# Reading a nanobody interface on an anti-sigma factor antagonist

Let's begin with a glutamine. It sits on a helix of our target, an anti-sigma factor antagonist from Actinomycetes, just where the CDR2 and CDR3 loops of our starting nanobody converge.

Here is the target: MKQLQQRTTYVQSIPVVSLSGEIDMMSSAPVTSNLAALLDRKPPALVVDLREVRFFGSGGIRTLVETQNTADELGVRFGVVSDSRIVLRPLQMTAVDQLLLIFGSVDNAVTALANTR

And here is the starting nanobody: EVQLVESGGGLVQPGGSLTLSCAASGFTFSDYSMAWYRQAPGKKRELVAGINVADLTRYADSVKGRFTISRDNAKNSVYLQMNSLRAEDTAVYYCAASLTLVFRPTFMNYWGQGTLVTVSS

Here is the predicted structure of the unmutated complex.
Amino acid sequence: MKQLQQRTTYVQSIPVVSLSGEIDMMSSAPVTSNLAALLDRKPPALVVDLREVRFFGSGGIRTLVETQNTADELGVRFGVVSDSRIVLRPLQMTAVDQLLLIFGSVDNAVTALANTR
Amino acid sequence: EVQLVESGGGLVQPGGSLTLSCAASGFTFSDYSMAWYRQAPGKKRELVAGINVADLTRYADSVKGRFTISRDNAKNSVYLQMNSLRAEDTAVYYCAASLTLVFRPTFMNYWGQGTLVTVSS
């Protein structure tokens, strides 16, 4: 699978956007637009699940930073889920990993974000 | 009930080595980032080393090259190998666990009781 796929589900009224495939400069704009649209509805929180992502480049990093900034502006908690070096190493190398709330699983993210409201 | 139990602290001469261990129970260990913090008298608690769920590590500048953090998910344990110890490493060392990958004290969900390391001639 070469193209990025998006699927949105709701857990405890929190939208969880699961991404699979490759996120790069070419594929990131639709993701950024979808996340922004979800944030505009001011949900209790927003979660992006990256565990099925097989390539994560600068476009993906930009999408996460832009989404975090929008979430901050709207007062919405934003969580990122990954347990793989494919995503976590680029975030660590750019120090973006310390600007985001990153969790090892969706269940942990939802639990933390629901409890802190 | 969550427990983090540190061991391996003690008195050691400058230049010596010490291994700290932290045994965890009461949560799914492999889902948590683990960290070692330390606090010397009159000082703020500071991060020494952290290791996330993908085994990526982060170290305080003052310990880089001398300390190594590792984890064993099968034993629910995290370790800190401390080499070339200096008097300035004297502190109470705390094991901590976080659901997040952020190594700031406010994001730690659980803390151990601490183990004292004294580096003195």

Every structure is model-generated, and every binding effect is predicted from those structures, not measured. Numbering is sequential along each chain, with no antibody scheme. Substitutions are always in the binder, and we compare each mutant with the template, the best design so far.

## F to Y at position 103

With this CDR3 substitution, the predicted interaction is essentially undisturbed. Either residue hydrogen-bonds to target Q98 through its backbone, so the added hydroxyl probably matters little. We keep the template.

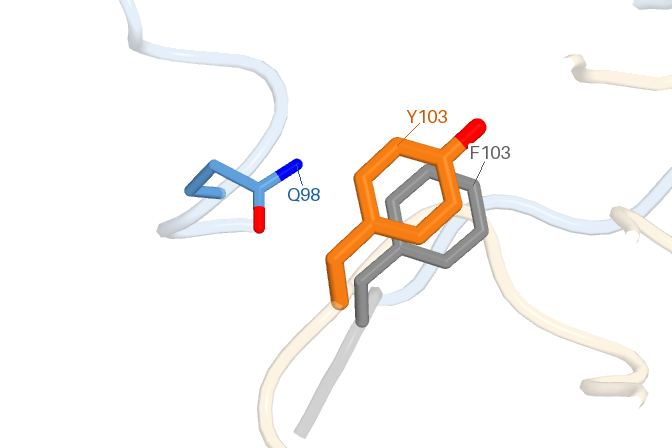
F to Y at position 103 beside target Q98, with the old side chain gray, the new one orange and the target blue. Only one of the repeated predictions is pictured each time, with dashes for its possible hydrogen bonds; some don't hold up in repeat predictions, and the text doesn't count them.

## A to G at position 54, N to D at position 109

When these enter the template, predicted binding declines sharply. In CDR2, A54 has a backbone hydrogen bond to target R85, while N109 in CDR3 has no steady partner. The mutant cannot be placed reliably, and this pair alone doesn't tell us which change is responsible.

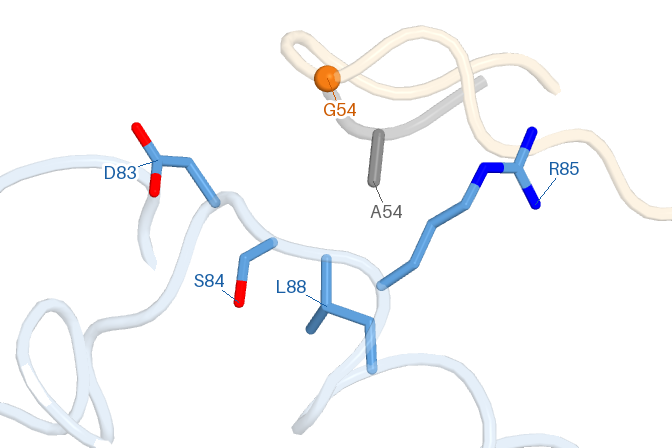
A to G at position 54, near target S84 and R85.

## V to S at position 53

This mutant is predicted to be a weaker binder than the template. V53 in CDR2 rests against target D83. Serine offers less nonpolar surface, a plausible cost, though we have no dependable pose to check.

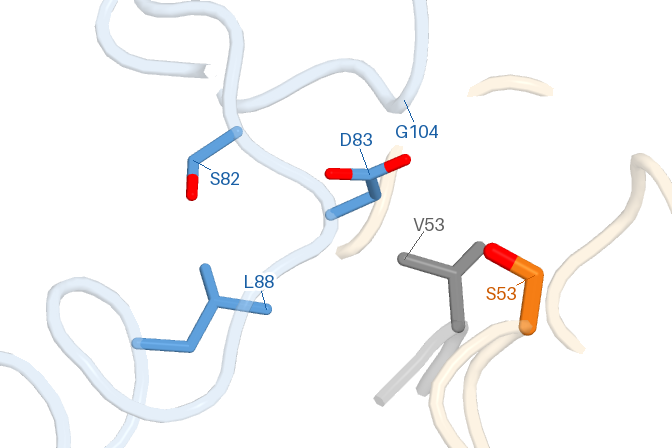
V to S at position 53, near target D83 and G104.

## L to W at position 101

Against the target, this mutant is predicted to perform far worse than the template. The CDR3 leucine touches target L88 and I102, while its backbone hydrogen-bonds to target Q98 and I102. Tryptophan yields no convincing complex, perhaps because it is too bulky for this spot.

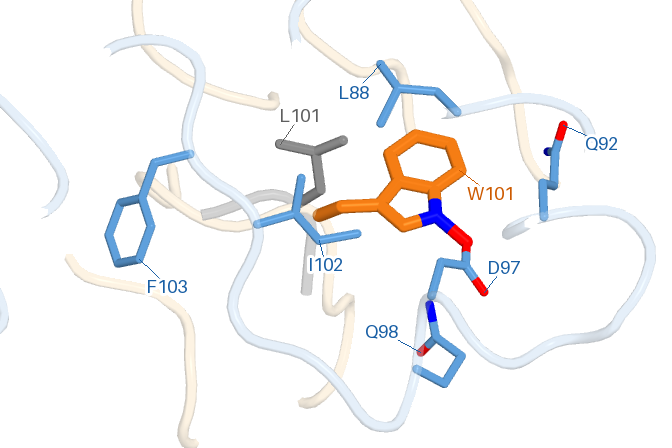
L to W at position 101, among target L88, Q98 and I102.

## A to W at position 54

Relative to the template, this substitution greatly weakens the modelled association. The backbone bond from A54 to target R85 suggests a close approach, with little room for an indole ring. The mutant's own placement is uncertain.

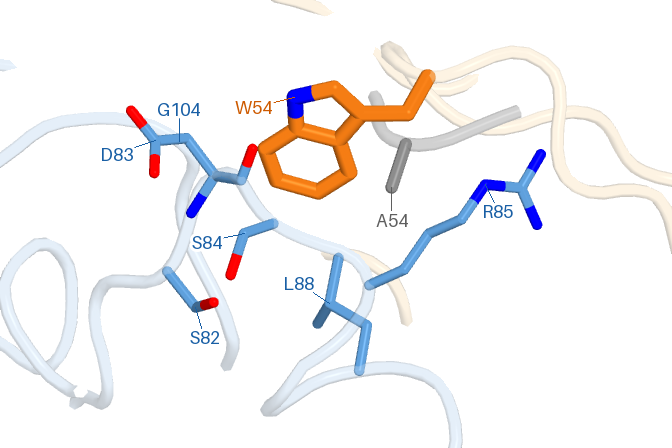
A to W at position 54, near target S84, R85 and L88.

## A to Y at position 54, V to M at position 102

Make these changes, and the predicted hold is far looser. In the template, A54 bonds to target R85, and V102 in CDR3 only grazes target D97, Q98 and L100. Crowding at 54 is again plausible, but no clear pose emerges, and methionine may contribute.

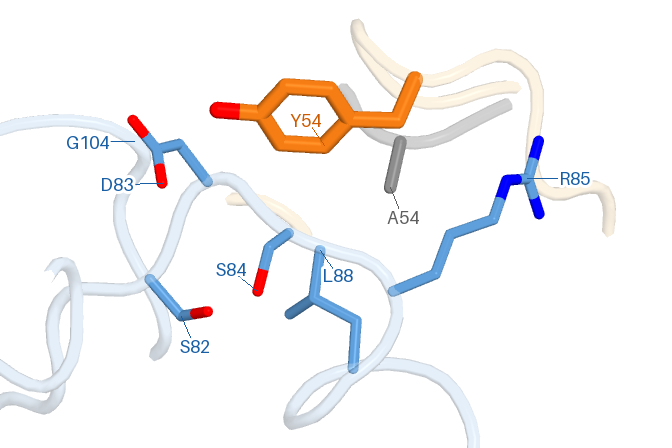
A to Y at position 54, near target D83, S84 and R85.

## D to Q at position 55, L to D at position 56

Due to this CDR2 pair, the predicted interaction is badly undermined. D55 has a backbone bond to target R85, and L56 lies against target R85, L88, R89 and Q92. A short, charged aspartate may be unable to replace that packing, despite the nearby arginines. With both changed and the pose unresolved, we can only infer.

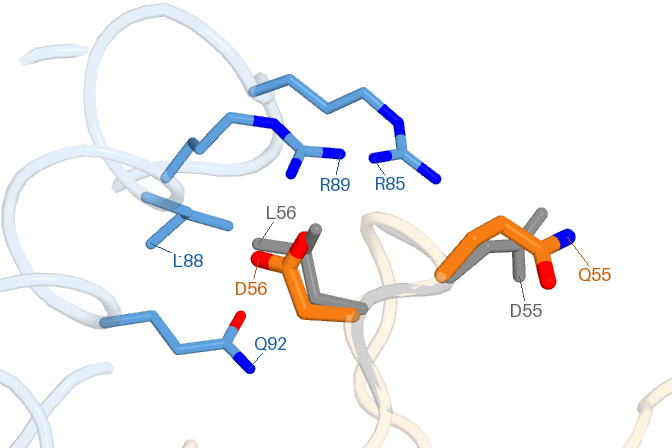
L to D at position 56 and D to Q at position 55, laid onto the earlier design's pose beside target R85, L88, R89 and Q92.

## T to S at position 100, L to I at position 101

When we introduce these, computed binding declines. Binder T100 leans on target F103, and binder L101 on target L88 and I102. Losing a methyl or moving a branch could spoil that fit, but the mutant gives no trustworthy structure to decide.

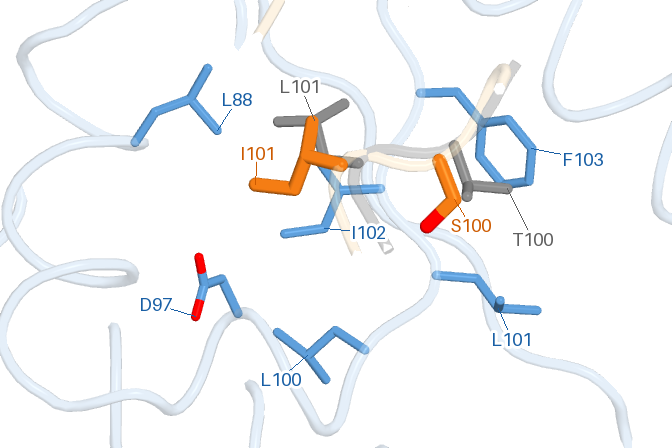
T to S at position 100 and L to I at position 101, near target L88, I102 and F103.

## A to G at position 54

Glycine alone makes a far weaker predicted binder, with no settled pose. So it suffices for a loss like the one we saw when position 109 changed too. Glycine could still make the backbone bond to target R85, which suggests that alanine's methyl supplies packing or restrains the loop.

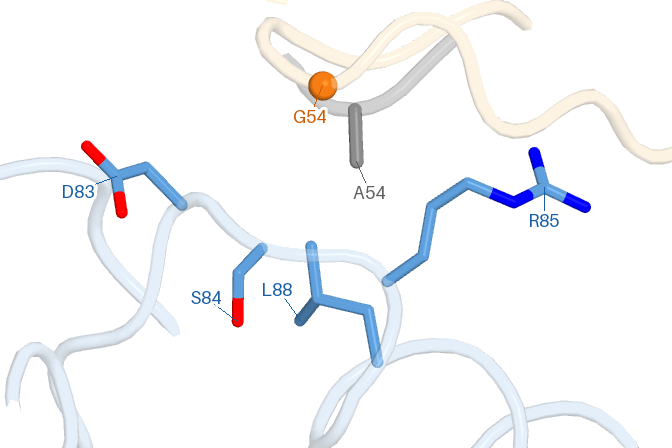
A to G at position 54, beside target D83, S84, R85 and L88.

## V to I at position 102

This mutant is predicted to perform far better than the template, and replaces it. Where valine only brushed the surface, isoleucine packs against target Q98, presumably thanks to its extra carbon. Elsewhere, D31 in CDR1 gains a hydrogen bond to target N108, and binder L101 loses its backbone pairing with target I102.

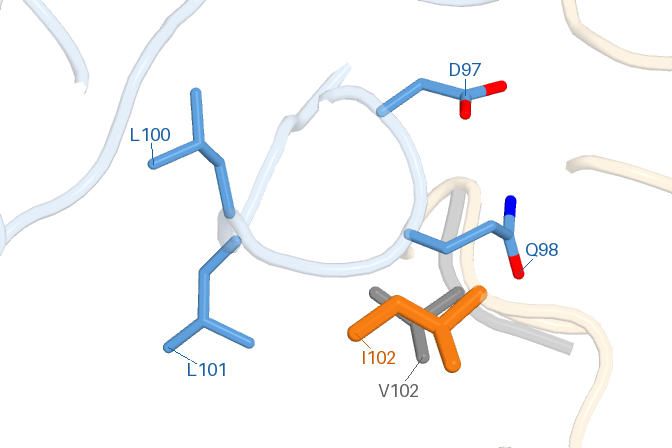
V to I at position 102, near target D97, Q98 and L100.

## N to Y at position 52, I to H at position 102

Together, these greatly weaken the predicted association. N52 in CDR2 just reaches target L88, and binder I102 rests on target Q98. Tyrosine might crowd the site, or polar histidine might pack poorly. Without a reliable pose, both remain guesses.

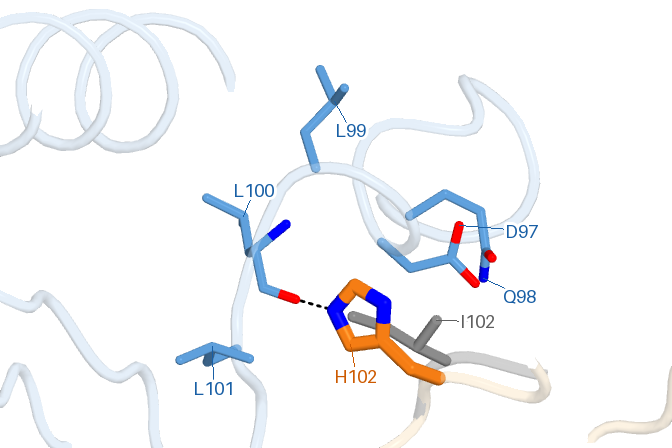
I to H at position 102, near target Q98 and L100.

## L to A at position 99

Shorten this CDR3 side chain, and the predicted hold is far tighter, so this becomes our template. Leucine touched target F103 and N108, whereas alanine touches only the phenylalanine. Binder D31 loses its bond to target N108, but binder V53 now reaches target G104, and binder L101 regains its backbone pairing with target I102. Less bulk may let the loops seat better.

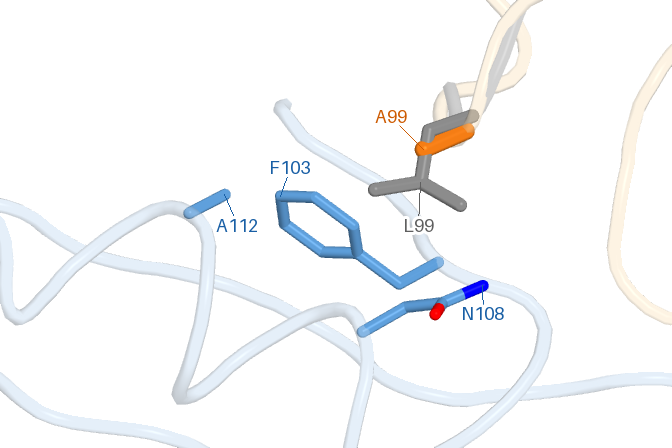
L to A at position 99, near target F103 and N108.

## D to G at position 55, I to R at position 102

With this pair, the modelled interaction is undermined. Glycine makes a backbone bond to target R85, which aspartate only skims in this template. Arginine trades packing on target Q98 for contact with target L101 and a bond to the backbone of target L100.

Binder D31 gains contacts, but binder T57 loses its bond to target Q92, and binder R58 and L101 lose contacts with target Q98. Those losses may outweigh the gains.

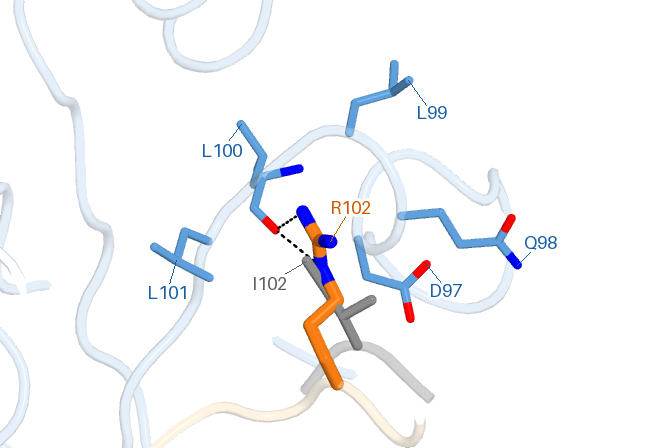
I to R at position 102, near target Q98, L100 and L101.

## T to Q at position 57, L to T at position 101

When these enter the template, predicted binding improves, and we carry both forward. Position 57 in CDR2 keeps its backbone bond to target Q92. Threonine at 101 gives up target L88 but hydrogen-bonds to the backbone of target D97, retaining the links to target Q98 and I102.

Meanwhile, binder V53 loses touch with target G104, and binder L56 with target Q92. The new hydroxyl is an attractive explanation, but neither substitution is tested alone.

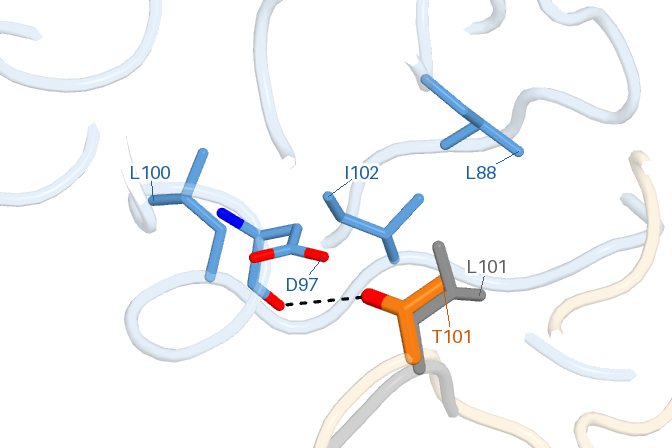
L to T at position 101, among target L88, D97 and I102.

## L to W at position 56

This mutant is the far weaker binder in prediction. Leucine contacts target R85, L88 and R89, while tryptophan contacts target R89 and Q92. Binder Q57 loses its bond to target Q92, binder T101 its bond to target D97, and binder I102 its packing on target Q98. The large ring seems to disturb both loops.

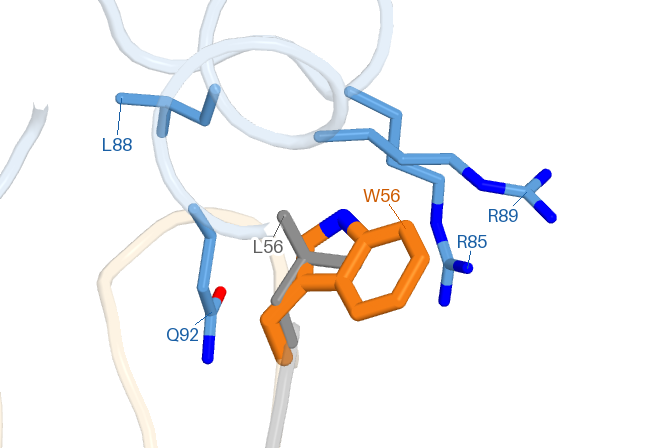
L to W at position 56, beside target R85, L88, R89 and Q92.

## L to F at position 56

Phenylalanine is predicted to perform far worse than the template's leucine. Yet it keeps the same partners and adds target Q92, while binder A54 shifts from target S84 to L88. These contacts don't explain so large a loss.

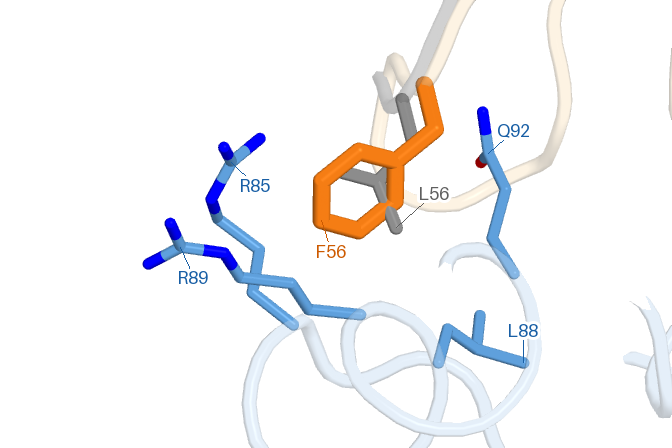
L to F at position 56, beside target R85, L88, R89 and Q92.

## D to N at position 55

This substitution leaves the predicted association about the same, and the template stays. Both residues hardly touch target R85, so the negative charge appears dispensable.

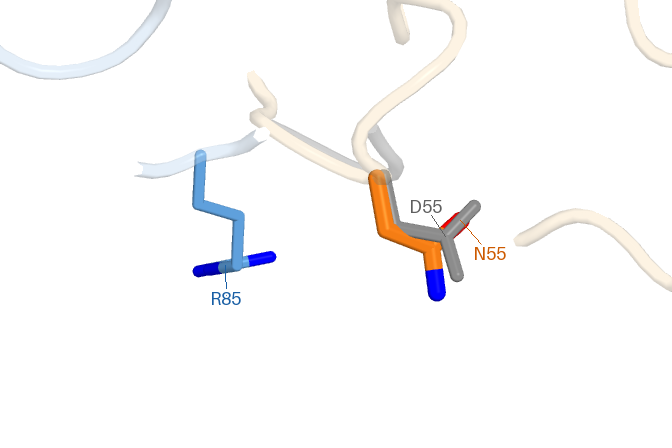
D to N at position 55, beside target R85.

## T to G at position 101

Remove this side chain, and the predicted hold is looser. The backbone bonds to target Q98 and I102 survive, and binder A54 gains contact with target L88. But the bond to target D97 and the packing on target I102 vanish, suggesting that threonine's side chain contributes.

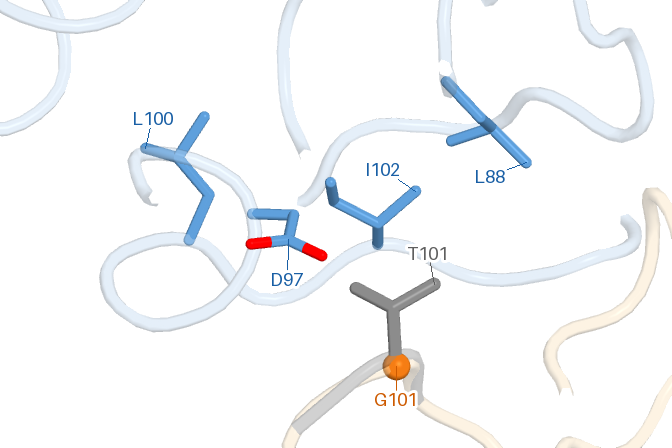
T to G at position 101, near target D97 and I102.

## L to S at position 56

Due to serine, the predicted interaction is severely undermined. A hydrogen bond to target Q92 replaces packing against target R85, L88 and R89, apparently a poor exchange.

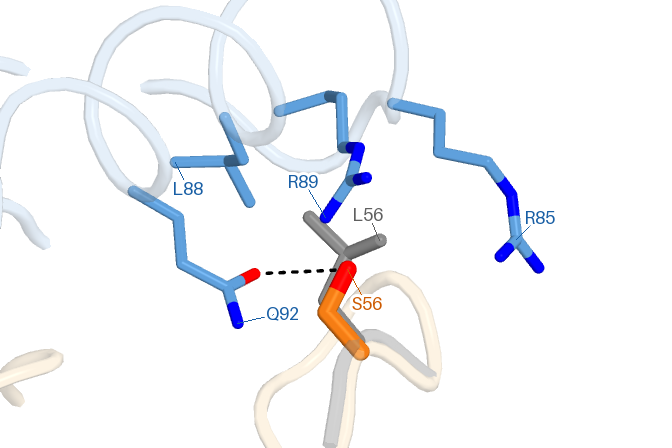
L to S at position 56, beside target R85, L88, R89 and Q92.

## What this target wants from a binder

Our best design carries T to Q at position 57, L to A at position 99, L to T at position 101 and V to I at position 102. It is predicted to bind far better than the start, through a confidently modelled interface.

Here is its sequence: EVQLVESGGGLVQPGGSLTLSCAASGFTFSDYSMAWYRQAPGKKRELVAGINVADLQRYADSVKGRFTISRDNAKNSVYLQMNSLRAEDTAVYYCAASATTIFRPTFMNYWGQGTLVTVSS

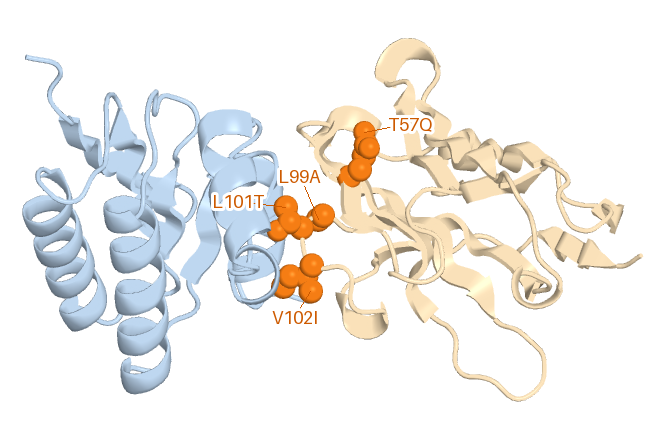
The final complex, with the target pale blue, the binder pale orange and side chains that differ from the start as orange spheres.

In CDR2, the predictions favor closely fitted nonpolar side chains: valine at 53 against target D83, alanine at 54 against target S84 and R85, and leucine at 56 along target R85, L88 and R89. Binder R58 forms a salt bridge with target D97, though we never vary it.

In CDR3, they favor a small alanine at 99 against target F103 and isoleucine at 102 against target Q98. They also favor threonine at 101, introduced alongside glutamine at 57, where it bonds to the target's backbone. Binder positions 55 and 103 tolerate conservative substitutions.

The predictions steer us away from glycine or large rings at 54, serine at 53, aromatics or serine at 56, and tryptophan or glycine at 101. Throughout, they favor side chains that fit the space over those that simply touch more of the target.